The target is HprK-related kinase A from Pseudomonadota: MSSLAGTVSALAPDVFAERLREGLGLRIGPFDFRLRVRVPGLAHALHSLYGAHPVLDDERVFHGHVSLDEVRARWPGSPRRVRFRVDGRRPHEDRPIGHALAVLEWGLNLVIALRFHGWLLLHAAVLERDGRALVMPAMPGHGKTTLCAALAHRGWRLLSDEFGIVRPGSTDFVPLPRPMP

The starting antibody Fv, numbered sequentially along each chain, is: VH: DVQLQESGPSLVKPSQTLSLTCSVTGDSITDGSWSWIRKFPGNRLEYMGYVLYNGSTAYNPSLKSRISITRDTSKNQYYLDLNSVTTEDTATYYCANTLRGYWGQGTLVTVSA VL: DIVLTQSPATLSVTPGNSVSLSCRASQSVGIYLHWYQQKSHESPRLLIKFATRRMSGIPSRFSGSGSGTDFTLSINSVETEDFGMYFCQQILTSNSTFGGGTKLEIK

All structures and binding outcomes here are computed predictions, with no affinity measurements behind them.

What does heavy-chain N97W, in CDR-H3, do to the starting design? It is predicted to strengthen binding, and this mutant becomes the template for further substitutions. Neither side chain makes steady contact with the target. Elsewhere, heavy-chain L52 gains packing against target P13, while heavy-chain Y50 loses it with target D14 and heavy-chain Y53 with target A17 and G41. These shifts do not readily explain the gain.

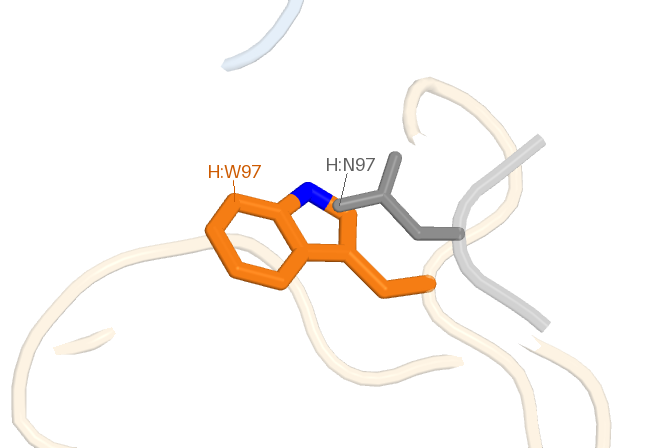
Heavy-chain N97W, with the old side chain gray and the new one orange; target residues, blue in close-ups, are too distant to be drawn here. In every panel, a dashed line is a polar contact in that particular model; some don't hold up in repeat predictions, and the text doesn't count them.

How do heavy-chain Y50K and L52P, in CDR-H2, fare alongside light-chain Y32R, in CDR-L1? The modelled interaction gets much weaker, and no reliable bound arrangement emerges. In the template, heavy-chain Y50 grazes target P13, heavy-chain L52 rests on target P13 and D14, and light-chain Y32 covers target L11, V15 and R19, hydrogen-bonding to the last. Arginine might repel target R19 and proline might distort the loop, but their effects cannot be separated.

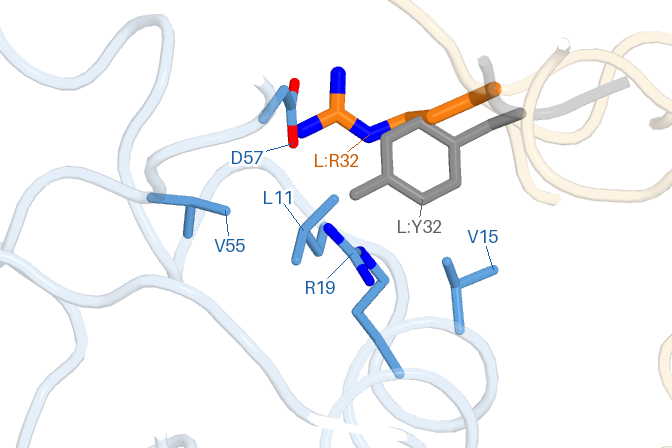
Light-chain Y32R with target L11, V15 and R19.

What happens with heavy-chain L52Y alone? Predicted binding is essentially unchanged, so the template keeps leucine. Tyrosine preserves the packing against target P13 and D14 and adds a hydrogen bond to the P13 backbone, while heavy-chain R100 gains contact with target R21. The new bond may only repay the cost of taking the hydroxyl out of water.

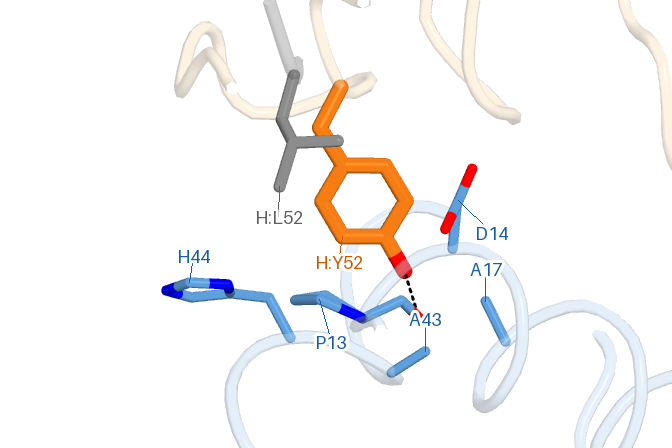
Heavy-chain L52Y with target P13, D14 and H44.

What follows from pairing heavy-chain L52F with heavy-chain R100W, in CDR-H3? The pair is predicted to weaken binding greatly. Phenylalanine keeps leucine's contacts and also reaches target H44. Tryptophan still lies against target E18, but offers a hydrogen bond where arginine made a salt bridge, and light-chain Y32 loses its hydrogen bond to target R19. These polar losses may outweigh new contacts with target G41 and D57.

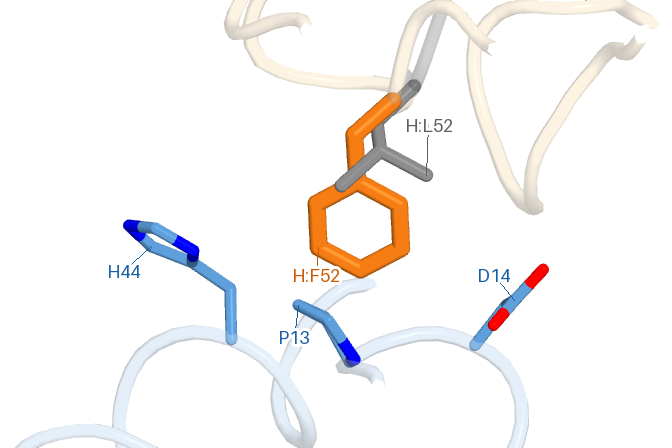
Heavy-chain L52F with target P13, D14 and H44.

What if heavy-chain Y53G, in CDR-H2, is combined with light-chain Y32I and F50L, the latter in CDR-L2? A far weaker modelled interaction results, and the antibody cannot be placed with confidence. Heavy-chain Y53 normally packs and hydrogen-bonds with target H44, light-chain F50 lies across target E18, R19 and E22, and light-chain Y32 covers the patch around target V15. Removing so much aromatic surface at once is a plausible cause.

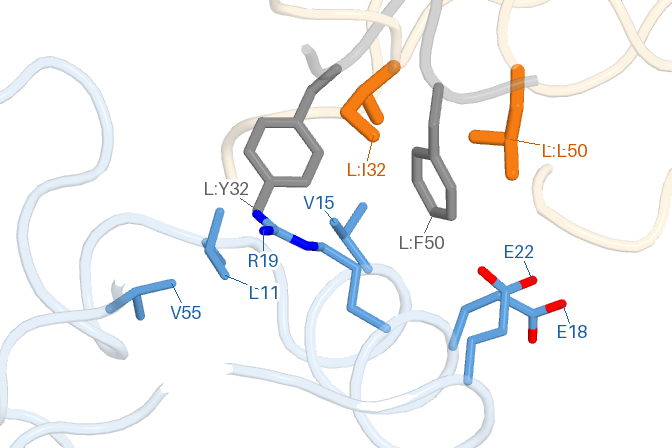
Light-chain Y32I and F50L with target L11, V15, E18, R19 and E22.

How does the template respond to heavy-chain L52H with light-chain Y32G and R53K? Predicted binding weakens sharply, leaving no trustworthy structure from which to read new contacts. The substitutions alter the leucine beside target P13 and D14, the tyrosine over target V15 and R19, and the CDR-L2 arginine paired with target E22. Light-chain Y32 is again a suspect, since glycine cannot replace its ring, but it does not change alone.

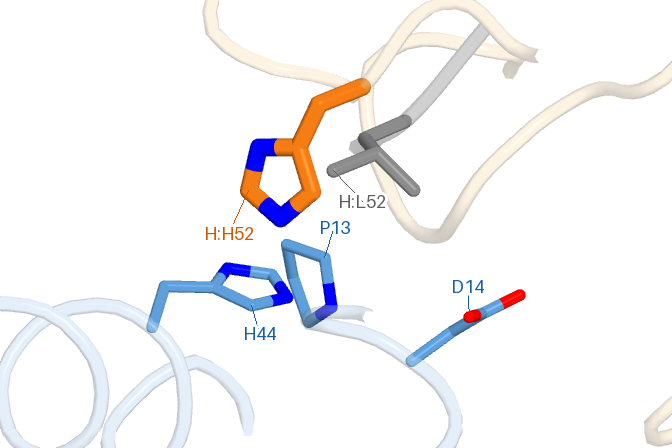
Heavy-chain L52H with target P13, D14 and H44.

What is the effect of heavy-chain R100K? This substitution is predicted to weaken binding. Lysine retains the salt bridge to target E18 and, like arginine, sits near the positive charge of target R21, but it no longer packs against E18. Charge alone therefore seems insufficient in this template, where arginine's broad, flat guanidinium group probably supplies useful contact surface as well.

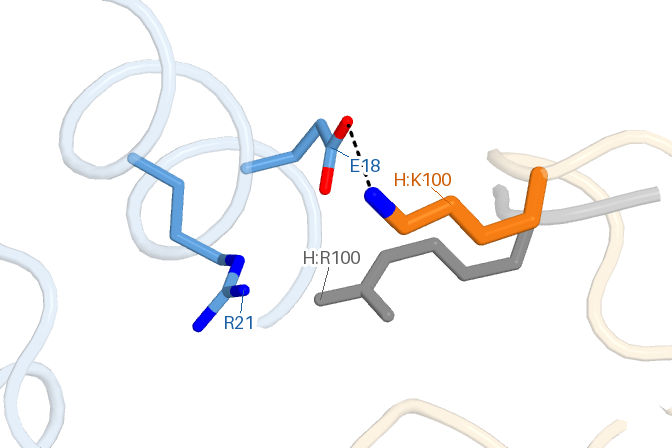
Heavy-chain R100K with target E18 and R21.

What about heavy-chain R100A together with light-chain L92I, in CDR-L3? The modelled interaction gets weaker. Alanine gives up both the packing and the salt bridge with target E18. Isoleucine only brushes target A10, L11 and A12, without leucine's backbone-to-backbone hydrogen bond to A12, and the bond between light-chain Y32 and target R19 also disappears. Either substitution could be responsible.

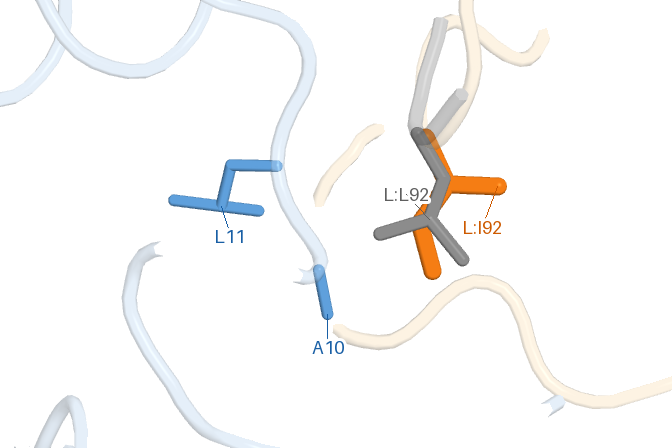
Light-chain L92I with target A10 and L11.

Where does heavy-chain N54G, in CDR-H2, lead? The modelled interaction gets stronger, and the glycine joins heavy-chain W97 in the template. Neither the asparagine it replaces nor the glycine holds a steady target contact. Heavy-chain Y50 and Y53 regain their packing against target D14 and G41, respectively, while heavy-chain L52 eases off target P13. Glycine's backbone freedom may let the loop settle more comfortably.

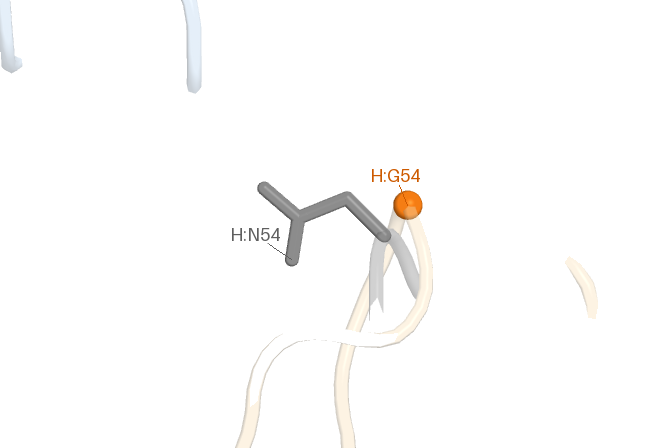
Heavy-chain N54G, with no target residue near enough to draw.

How does heavy-chain L99T, in CDR-H3, compare with this template? It is predicted to weaken binding. Leucine fits against target D14, V15 and E18, whereas the shorter, more polar threonine hardly reaches them. Heavy-chain Y50 also loses its packing with target D14, although heavy-chain L52 recovers target P13. The likely cost is poorer nonpolar coverage of the target helix.

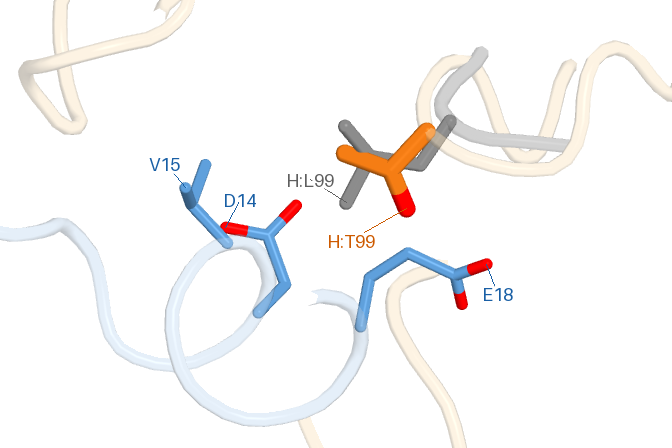
Heavy-chain L99T with target D14, V15 and E18.

And what of heavy-chain L99F? Here too the modelled interaction gets weaker. Phenylalanine meets target D14, V15 and E18 just as leucine does, and heavy-chain D31 even gains a salt bridge to target R21. The contacts leave the result unexplained, though a rigid ring may fit this space less well than leucine.

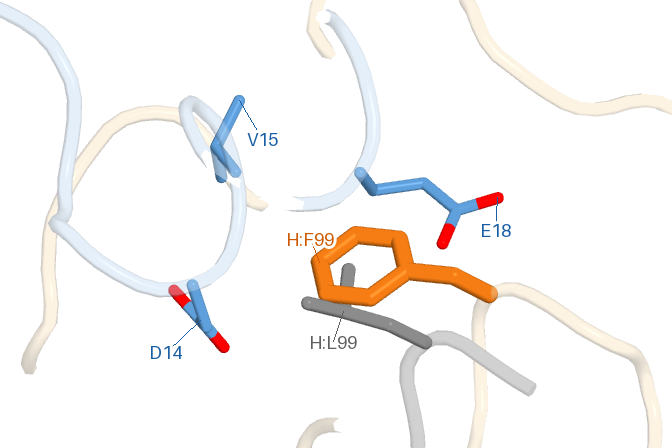
Heavy-chain L99F with target D14, V15 and E18.

What comes of heavy-chain D31E, in CDR-H1, plus heavy-chain R100N? Weaker binding is predicted. Glutamate reaches target P40, where aspartate has no steady partner, and heavy-chain L52 picks up target P13. Asparagine, however, is short and neutral, and merely skims target E18. Losing arginine's packing and salt bridge would fit the earlier results at this position, although the glutamate may contribute.

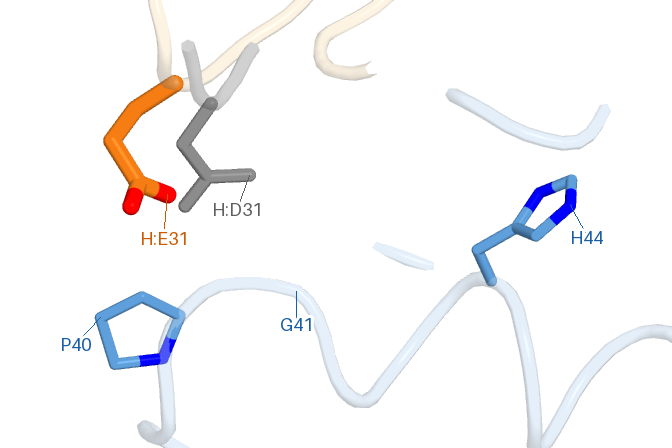
Heavy-chain D31E with target P40, G41 and H44.

What does light-chain T93M do in CDR-L3? It is predicted to weaken binding. Both threonine and methionine make only glancing contact with target A12, so the interface offers no clear reason. An effect on the loop's own shape is possible.

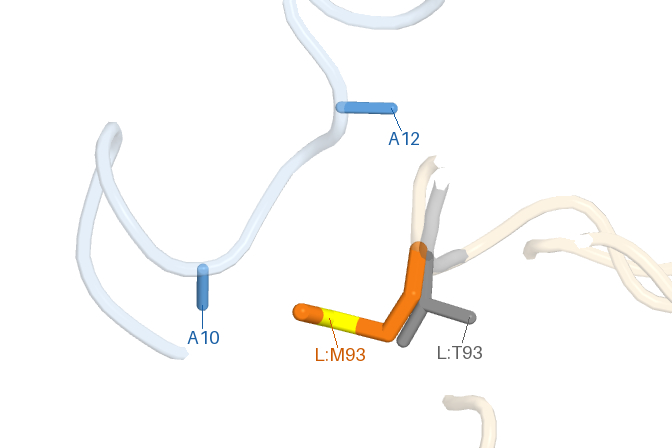
Light-chain T93M with target A10 and A12.

How does a mutant carrying heavy-chain Y50Q and light-chain Y32V behave? Its modelled interaction is much weaker, with no dependable binding geometry. It lacks the heavy-chain ring that rests on target D14 and the light-chain ring that spans target L11, V15 and R19. Arginine, isoleucine, glycine and valine at light-chain position 32 all accompany this outcome, which suggests that tyrosine's breadth and hydrogen bonding matter, though no mutant isolates it.

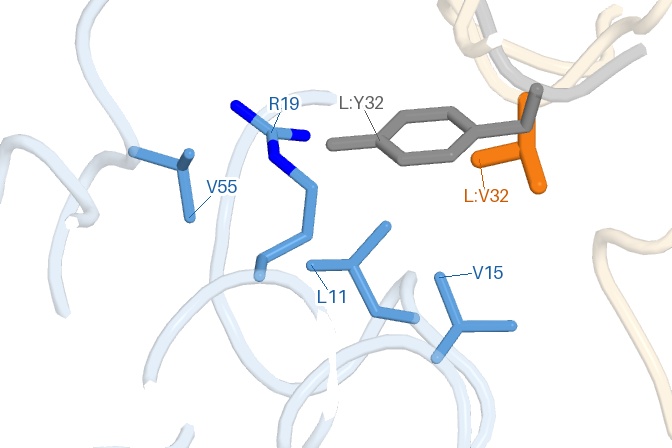
Light-chain Y32V with target L11, V15 and R19.

What results from heavy-chain L99Y with light-chain R53H? Together they are predicted to weaken binding. Tyrosine keeps leucine's packing and adds a hydrogen bond to target D14, while heavy-chain D31 pairs with target R21. Histidine avoids arginine's like-charge approach to target R19 but forfeits its salt bridges to target E22 and D58. Both those losses and a ring at heavy-chain position 99 may count against it.

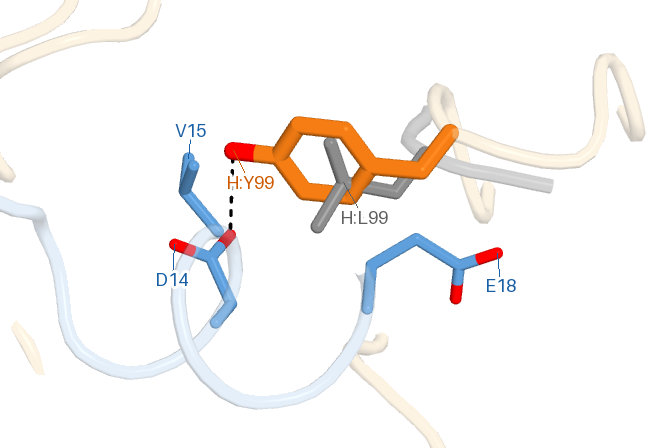
Heavy-chain L99Y with target D14, V15 and E18.

What happens when heavy-chain L52Y comes with light-chain I91D and S96R, both in CDR-L3? The modelled interaction gets stronger, and all three enter the template. Arginine forms a salt bridge with target D14, where serine has no steady contact, and aspartate sits against target V15 as isoleucine does. Tyrosine turns leucine's faint touch on target P13 into packing with P13 and D14 and a hydrogen bond to the P13 backbone. Meanwhile, heavy-chain L99 loses its packing with target D14, and light-chain L92 its backbone bond to target A12. Because heavy-chain L52Y alone makes little difference on an earlier template, the new salt bridge is an attractive explanation, but an unproven one.

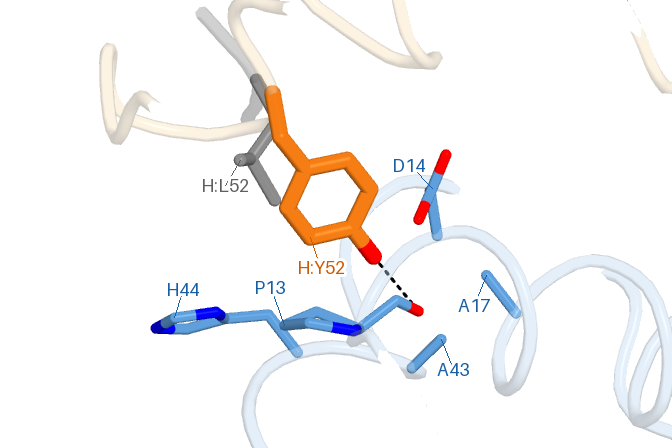
Heavy-chain L52Y with target P13, D14, A17 and H44.

How do heavy-chain Y50I and Y53E affect this template? They are predicted to strengthen binding, and both are kept. Isoleucine maintains the packing against target D14, while glutamate stays on target H44 but gives up G41. Heavy-chain Y52 gains packing with target A12, and light-chain K49 with target E22. Yet heavy-chain S33 and Y52 lose their hydrogen bonds to target D14 and P13, and heavy-chain R100 loses its salt bridge to target E18. The antibody may be seated a little differently, but the contacts do not settle why it improves or which substitution is responsible.

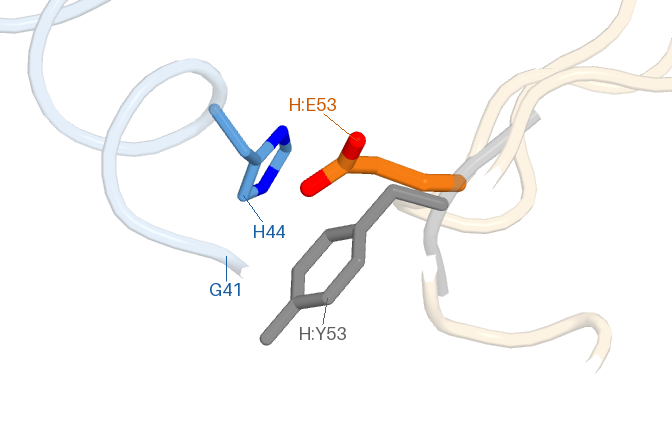
Heavy-chain Y53E with target G41 and H44.

The best design overall carries heavy-chain Y50I, L52Y, Y53E, N54G and N97W with light-chain I91D and S96R. Its interface is confidently modelled, and it is predicted to bind far more strongly than the starting antibody.

Its sequence is: VH: DVQLQESGPSLVKPSQTLSLTCSVTGDSITDGSWSWIRKFPGNRLEYMGIVYEGGSTAYNPSLKSRISITRDTSKNQYYLDLNSVTTEDTATYYCAWTLRGYWGQGTLVTVSA VL: DIVLTQSPATLSVTPGNSVSLSCRASQSVGIYLHWYQQKSHESPRLLIKFATRRMSGIPSRFSGSGSGTDFTLSINSVETEDFGMYFCQQDLTSNRTFGGGTKLEIK

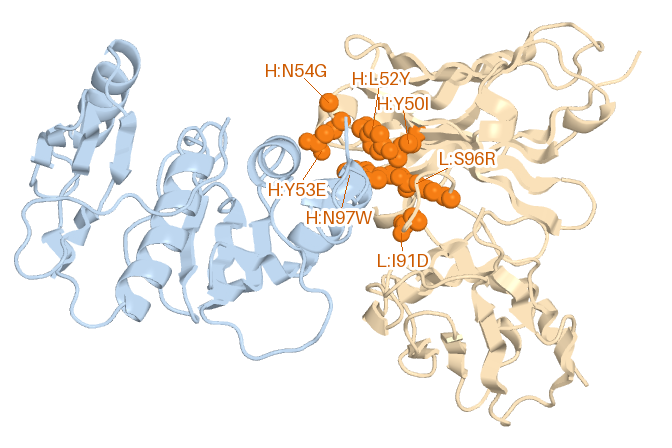
The whole final complex, with the target pale blue, the binder pale orange and the side chains that differ from the start as orange spheres.

Against this target, the predictions favor close packing around target P13 and V15, with positive partners for the acidic target residues D14, E18 and E22. Target D14 meets light-chain R96 amid heavy-chain S33, I50 and Y52. Light-chain K49 pairs with target E18 and E22, and light-chain R53 with target E22. Aromatic light-chain Y32 and F50 cover the surface around target R19, with the tyrosine also lying over target L11 and V15 and, in the final model, hydrogen-bonding to target D57.

In the heavy chain, the predictions favor leucine at 99 and arginine at 100, although that arginine ends up against target R21 rather than E18. They also favor G54 and W97, which appear to act indirectly, and accommodate E53 beside target H44. They argue against threonine or an aromatic ring at heavy-chain 99, lysine at heavy-chain 100 and methionine at light-chain 93. On the evidence of combined substitutions only, they also discourage neutral residues at heavy-chain 100, histidine at light-chain 53 and, above all, replacing light-chain Y32.